Student: The target is a bacterial protein containing DUF433: MQFEDYFYFFEDEIRLKGHRIWIDDVVNYYHQGYSPEQIASEFPGLKLEVLYATIAYYLHNQAQIDAYITQLKAWRERQYQTARTNSMMHRLRERVQRSP

The starting binder is a nanobody: QVQLVESGGGSVQPGESLRLSCQASGRLSDIKVVAWYRQAPGKQRELVARIRSSGSIAYGDSAWGRFTISRDNTRNTVYLQMTSLNVEDTAVYYCNGFRLNVPNGPTLLEYWGRGTQVTVSS

Folding the sequences together gives this model.
Amino acid sequence: MQFEDYFYFFEDEIRLKGHRIWIDDVVNYYHQGYSPEQIASEFPGLKLEVLYATIAYYLHNQAQIDAYITQLKAWRERQYQTARTNSMMHRLRERVQRSP
Amino acid sequence: QVQLVESGGGSVQPGESLRLSCQASGRLSDIKVVAWYRQAPGKQRELVARIRSSGSIAYGDSAWGRFTISRDNTRNTVYLQMTSLNVEDTAVYYCNGFRLNVPNGPTLLEYWGRGTQVTVSS
Repeated sequence: MQFEDYFYFFEDEIRLKGHRIWIDDVVNYYHQGYSPEQIASEFPGLKLEVLYATIAYYLHNQAQIDAYITQLKAWRERQYQTARTNSMMHRLRERVQRSP
Repeated sequence: QVQLVESGGGSVQPGESLRLSCQASGRLSDIKVVAWYRQAPGKQRELVARIRSSGSIAYGDSAWGRFTISRDNTRNTVYLQMTSLNVEDTAVYYCNGFRLNVPNGPTLLEYWGRGTQVTVSS
């Protein structure tokens, strides 16, 4: 078993396998000083094995995951500012397009 | 090492069309999110369009209804088809890409092209 087996890596996201929880959700609580058991209580249905694996993965790759979360936030904010502006103007539409 | 190179810029009259290309030097399929940004003189850089490897697309307000982004992984190219151009579309257009690299810890790698000039004038 590799740590990566506990996650789905999709595009720019790292999601806990079997859950609708992303690694930055868990890491944010950890940074606030929550114990693993306190974090588990914030996510009903989260398997404790998955939570501890997530914390272990984070601690093993701490500098990289901290940088990843920072970059992801900055990138989302750039995209979000455009979307918020268009929403205020009531005309923003997202279109799904498949490759040729 | 991936490089993004824009092409297809030029001078056109209002109402005309241009197609911009962003070609990746590595495999484009490894770059999961590709976007076009533009920057007019004295203005901040703004999102024009974004396409994810999943096919999800978003447009900035300036592009909505007039521009189309598409992705061709076999040609390692992302296109921006621009129609109904007007003088406010005059800017340098930049290709931007992100890839999530997982081995040896997850890293979000960002790439920018040098830009291509689009000029719309009568």

Where do they meet?

Tutor: With each chain numbered sequentially, not by an antibody scheme, the binder's CDR1 and CDR2 loops meet an acidic target loop, Glu11 and Asp12. CDR3 lies across target strand residues Phe9 and Ile14 and a helical surface including Tyr68 and Trp75. All structures and effects on binding here are computed, not measured.

Student: Does p.Val33Ile + p.Phe98Val hold the target as well as the starting design?

Tutor: Yes, and it is predicted to hold better. In CDR1, Ile33 keeps valine's contact with target Trp75 and also reaches Glu11 and Asp12. In CDR3, the smaller Val98 still touches that tryptophan. Neither substitution can be credited alone, and both carry forward.

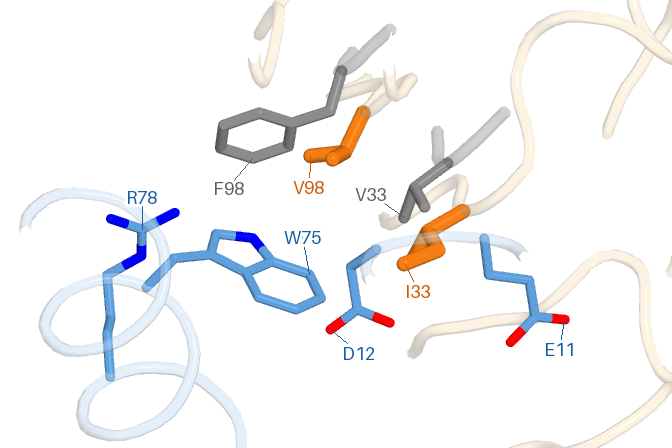
Substitutions p.Val33Ile + p.Phe98Val, old side chains gray and new ones orange, with target Glu11, Asp12, Trp75 and Arg78 in blue. Throughout, dashed lines are the polar contacts of just the one model drawn; the description keeps to bonds found in a majority of the models.

Student: Does adding p.Asn96Tyr + p.Thr107Tyr improve, impair or maintain binding?

Tutor: It is predicted to impair it. These CDR3 positions had little contact before; now Tyr96 hydrogen-bonds to target Arg78 and Tyr107 rests against target Gln71. The added contacts don't explain the decline.

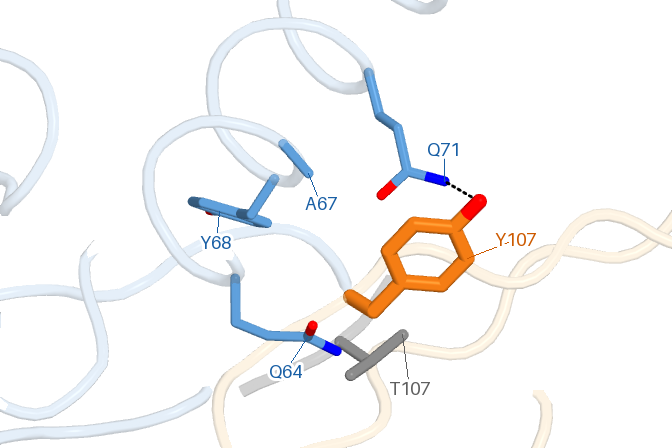
Substitution p.Thr107Tyr with target Gln64, Ala67, Tyr68 and Gln71.

Student: Does p.Ile33His grip more tightly than the best design so far?

Tutor: Seemingly not; its modelled grip loosens. Histidine keeps target Trp75 but loses Glu11 and Asp12, and binder Tyr37 loses its hydrogen bond to target Gln79. A flat, polar ring may fill this space less well than isoleucine.

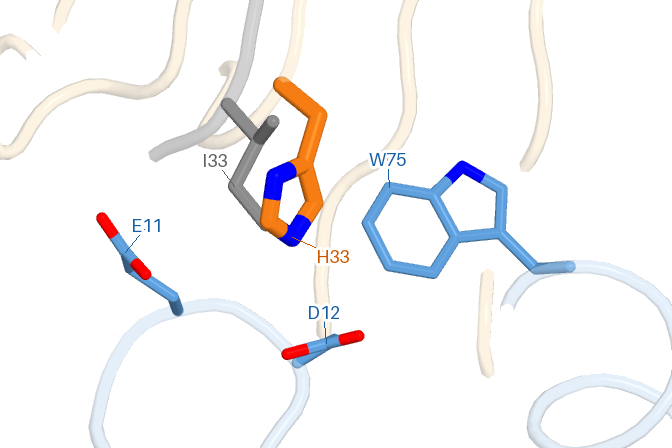
Substitution p.Ile33His with target Glu11, Asp12 and Trp75.

Student: In what direction, if any, would p.Pro106Ala move binding?

Tutor: Downward, by prediction. In CDR3, Pro106 nestles among target Ile14, Tyr57, Asn61 and Ile65. Alanine touches only target Ile14 and Tyr68, probably underfilling the pocket and leaving the loop more flexible.

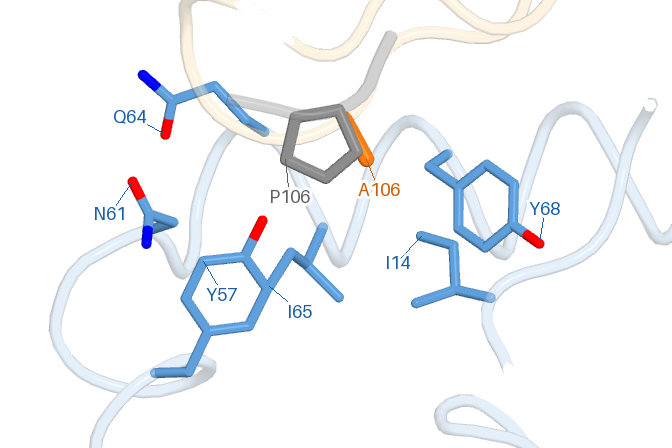
Substitution p.Pro106Ala with target Ile14, Tyr57, Asn61, Ile65 and Tyr68.

Student: Does p.Pro106Tyr + p.Leu108Gln improve affinity?

Tutor: No, predicted affinity drops sharply, and no reliable bound arrangement emerges. Leu108, also in CDR3, had lain against target Asp12, Tyr68, Gln71 and Leu72. Crowding the proline's pocket, making that leucine polar, or both could be responsible.

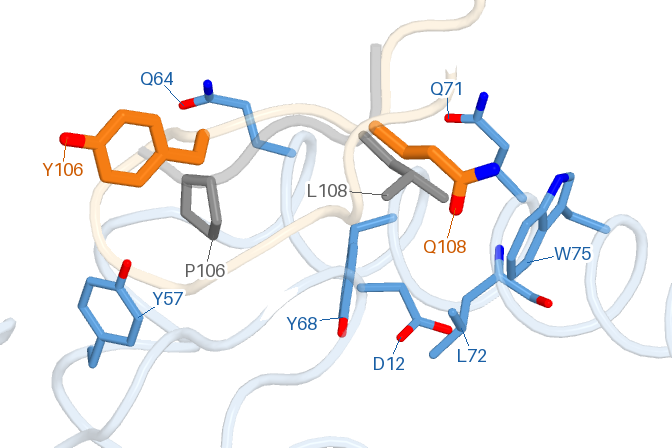
Substitutions p.Pro106Tyr + p.Leu108Gln, overlaid on the earlier pose, with target Tyr57, Tyr68, Gln71 and Leu72.

Student: Does the p.Lys32Arg candidate still hold on as well?

Tutor: Yes, about as well in the model. Either long, positive side chain at this CDR1 position leans on target Glu11, so little changes. Lys32 stays.

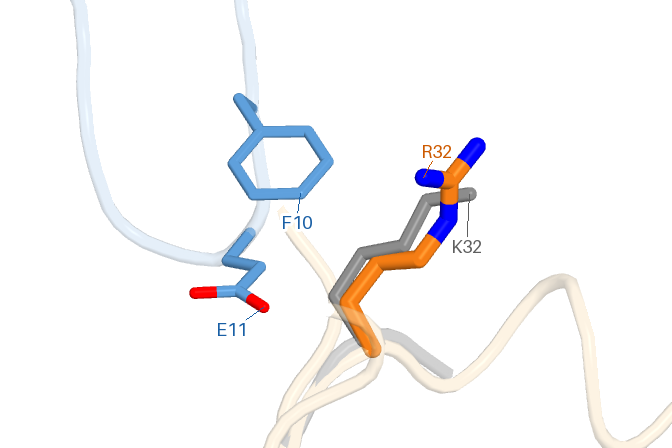
Substitution p.Lys32Arg with target Phe10 and Glu11.

Student: Would p.Leu108Ser improve, impair or maintain binding?

Tutor: It is expected to impair it severely. The candidate finds no convincing placement. Small, polar serine probably cannot replace leucine's hydrophobic packing around target Tyr68 and Leu72, which may also steady the backbone's hydrogen bond to target Gln71.

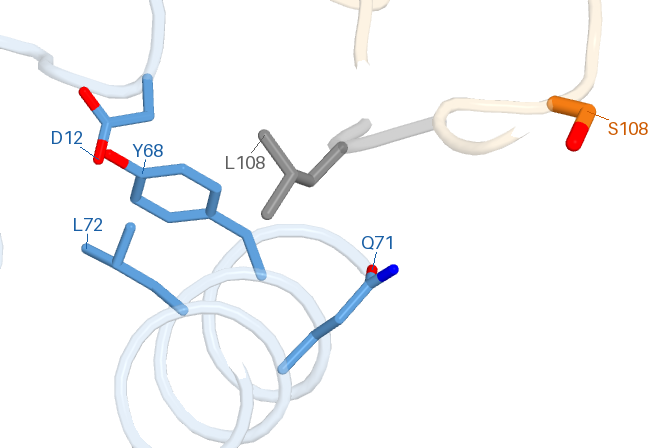
Substitution p.Leu108Ser, overlaid on the earlier pose, with target Asp12, Tyr68, Gln71 and Leu72.

Student: Does p.Ala58Leu hold on more tightly?

Tutor: Seemingly yes, according to the prediction. In the best design so far, CDR2's Ala58 has no consistent partner. Leucine reaches target Gln79, Tyr80 and His90, plausibly burying helical surface that alanine is too short to cover. Framework Leu47 also regains contact with target Gln79. Leu58 carries forward.

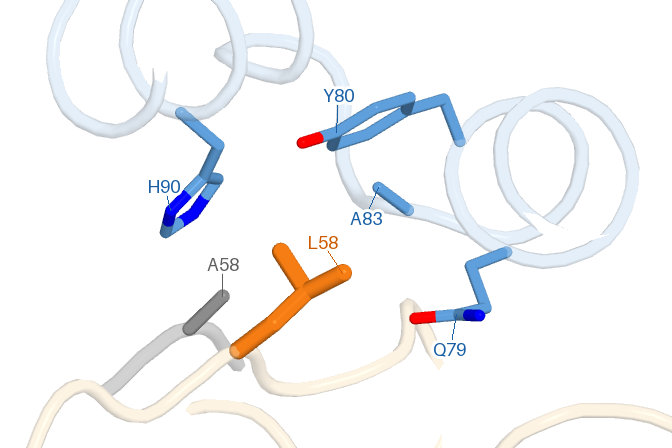
Substitution p.Ala58Leu with target Gln79, Tyr80, Ala83 and His90.

Student: Which way, if any, would p.Leu100Pro move binding?

Tutor: Steeply downward in the model, with no trustworthy pose. CDR3's Leu100 had sat against target Phe9, Ile14 and Tyr68. Proline may both vacate that hydrophobic patch and distort the loop's backbone.

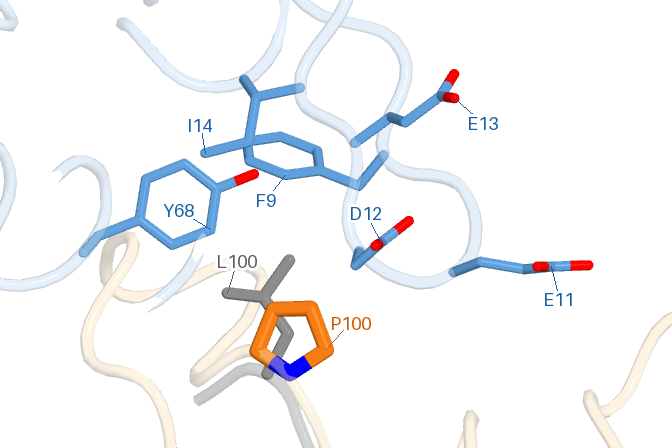
Substitution p.Leu100Pro with target Phe9, Ile14 and Tyr68.

Student: Can you tell me whether p.Arg52Ser improves affinity?

Tutor: Computed affinity drops. CDR2's Arg52 forms salt bridges with target Glu11, Asp12 and Glu94, whereas serine offers only a hydrogen bond to Glu11. Losing those charge pairs apparently outweighs relieving any repulsion from nearby target Arg76.

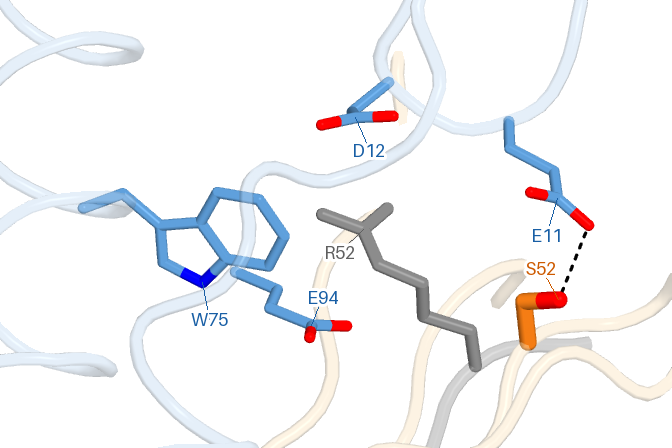
Substitution p.Arg52Ser with target Glu11, Asp12, Trp75 and Glu94.

Student: Does p.Pro106Leu hold the target as well as before?

Tutor: No, it is predicted to hold far less well. Leucine touches target Tyr57, Gln64 and Ile65 but loses Ile14 and Asn61. Binder Asn104 and Gly105 also lose their backbone hydrogen bonds to target Gln64. Since alanine does poorly too, proline's shape and rigidity seem to matter beyond hydrophobicity.

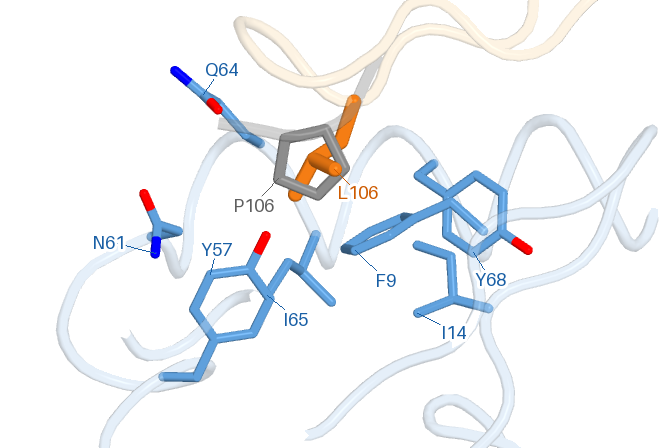
Substitution p.Pro106Leu with target Ile14, Tyr57, Asn61, Gln64 and Ile65.

Student: What is your estimate for p.Ile33Lys + p.Tyr59His?

Tutor: Greatly impaired binding is expected. Lys33 gains a salt bridge to target Asp12, but binder Arg52 loses its own, suggesting competition. Position 33 also stops touching target Glu11. In CDR2, Tyr59 only grazed target Ala83 and Arg84, and histidine has no lasting contact. The two effects cannot be separated.

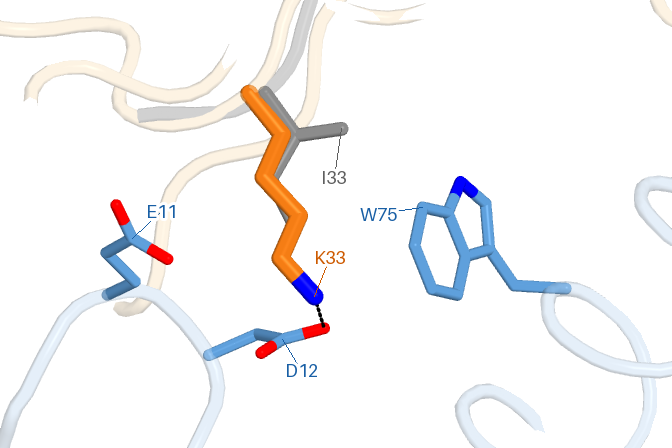
Substitution p.Ile33Lys with target Glu11, Asp12 and Trp75.

Student: Does p.Ser54His + p.Asn104Tyr tighten the grip?

Tutor: Seemingly not; the predicted grip loosens greatly. In CDR2, His54 still touches target Phe10 but loses serine's hydrogen bonds to Glu11. In CDR3, Tyr104 loses the backbone hydrogen bond to target Gln64, and binder Pro106 slips from target Tyr57 and Asn61. Either larger side chain might disturb a close fit.

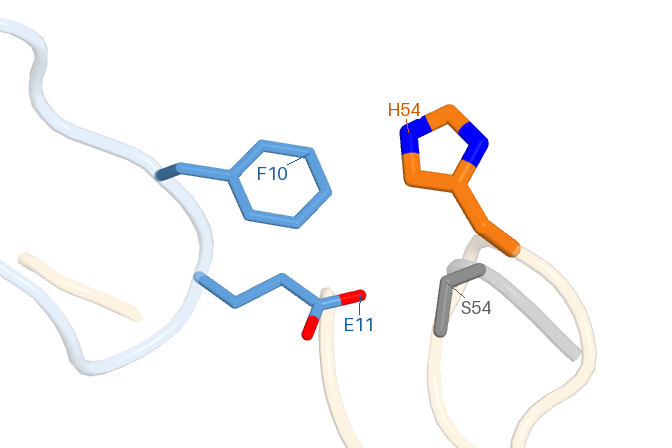
Substitution p.Ser54His with target Phe10 and Glu11.

Student: In what direction, if any, does p.Arg52Ser + p.Val102Ile take binding?

Tutor: Far downward, as computed. Ser52 again forfeits the salt bridges. CDR3's Ile102 touches target Phe9 as valine did, while binder Pro106 loses target Asn61. The decline exceeds that for p.Arg52Ser alone, suggesting that isoleucine adds a cost in this pairing.

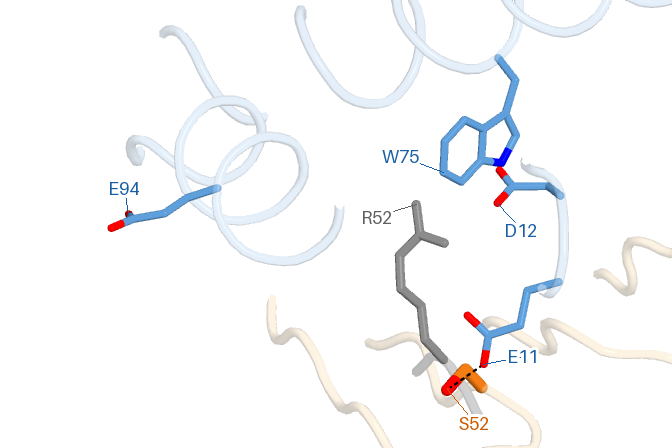
Substitution p.Arg52Ser with target Glu11, Asp12, Trp75 and Glu94.

Student: Does affinity improve with p.Lys32Pro + p.Arg52Trp?

Tutor: No, predicted affinity falls steeply, leaving no dependable complex. Both original side chains were positive and touched target Glu11. Lost charge, tryptophan's bulk or proline's constraint on CDR1 could each contribute.

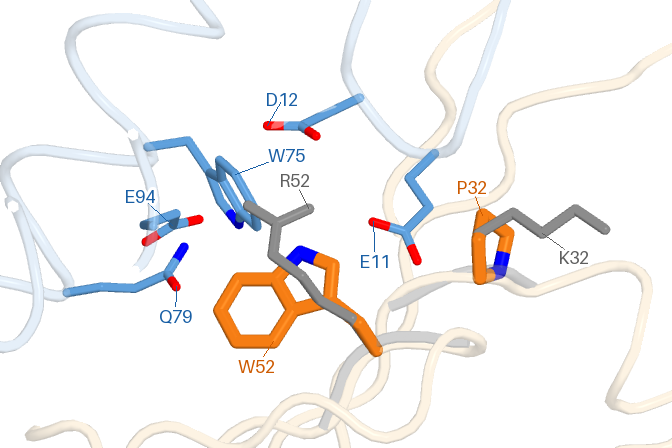
Substitutions p.Lys32Pro + p.Arg52Trp, overlaid on the earlier pose, with target Glu11, Asp12, Trp75 and Glu94.

Student: Does p.Ser56Asp hold on as well as the best design so far?

Tutor: Yes, and even better in the prediction. CDR2's Ser56 merely brushed target Gln97. Aspartate forms a salt bridge with target Arg93 and a hydrogen bond with His90, so its negative charge seems to suit this helix. The backbones of binder Ile57 and Leu47 also gain hydrogen bonds to target His90 and Thr82, respectively. Asp56 carries forward.

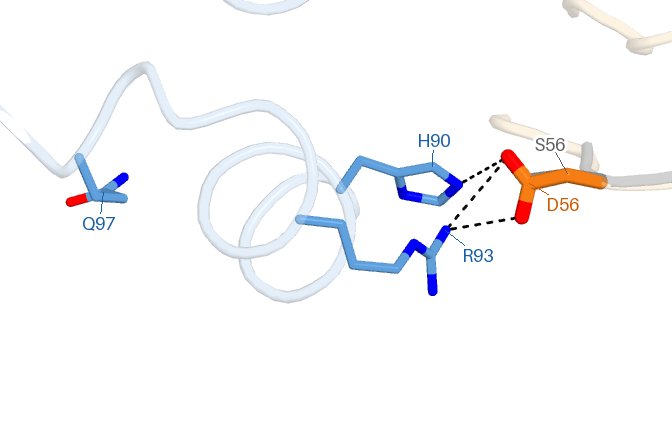
Substitution p.Ser56Asp with target His90, Arg93 and Gln97.

Student: Would p.Asn96Trp improve, impair or maintain binding?

Tutor: It is expected to maintain it. Asn96 hardly reaches target Arg78, whereas tryptophan lies against target Trp75 and Gln79, and binder Tyr37 and Arg50 gain contacts with that glutamine. Why these bring no clear benefit is not apparent. Asn96 stays.

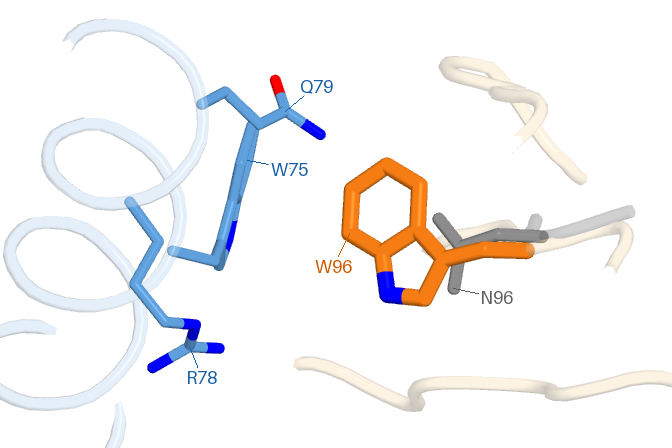
Substitution p.Asn96Trp with target Trp75, Arg78 and Gln79.

Student: Which candidate is best overall?

Tutor: The one carrying p.Val33Ile + p.Ser56Asp + p.Ala58Leu + p.Phe98Val. It is predicted to bind far better than the starting design, with a confidently modelled interface. Its sequence is: QVQLVESGGGSVQPGESLRLSCQASGRLSDIKIVAWYRQAPGKQRELVARIRSSGDILYGDSAWGRFTISRDNTRNTVYLQMTSLNVEDTAVYYCNGVRLNVPNGPTLLEYWGRGTQVTVSS

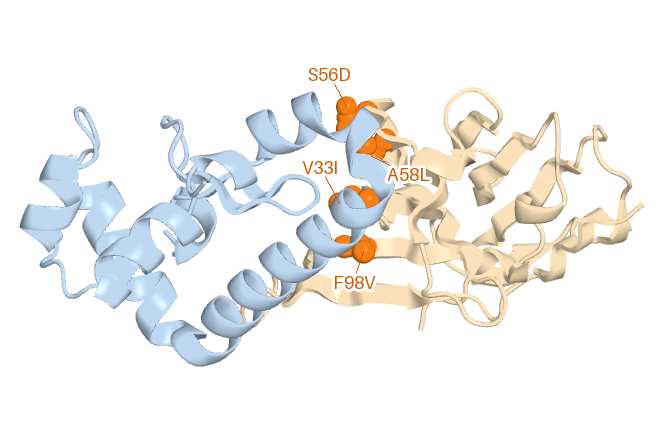
The final complex, target pale blue and binder pale orange, with side chains that differ from the start as orange spheres.

Student: What does this target want from a binder?

Tutor: In CDR3, the predictions favor Leu100, Pro106 and Leu108: leucines for the hydrophobic surface around target Tyr68, and a compact, rigid ring for the pocket by target Ile14 and Ile65. Facing the target's acidic loop, they favor positive Arg52, small hydrogen-bonding Ser54, and nonpolar Ile33 paired with Val98 beside target Trp75. CDR2 can extend the interface, with hydrophobic Leu58 against target Tyr80 and His90, and acidic Asp56 against target Arg93.

They disfavor replacing binder Pro106, removing the charge at 52, or placing proline at 100, a polar residue at 108 or histidine at 33. Extra contacts alone are not enough, as tryptophan at 96 touches more of the target without a predicted gain.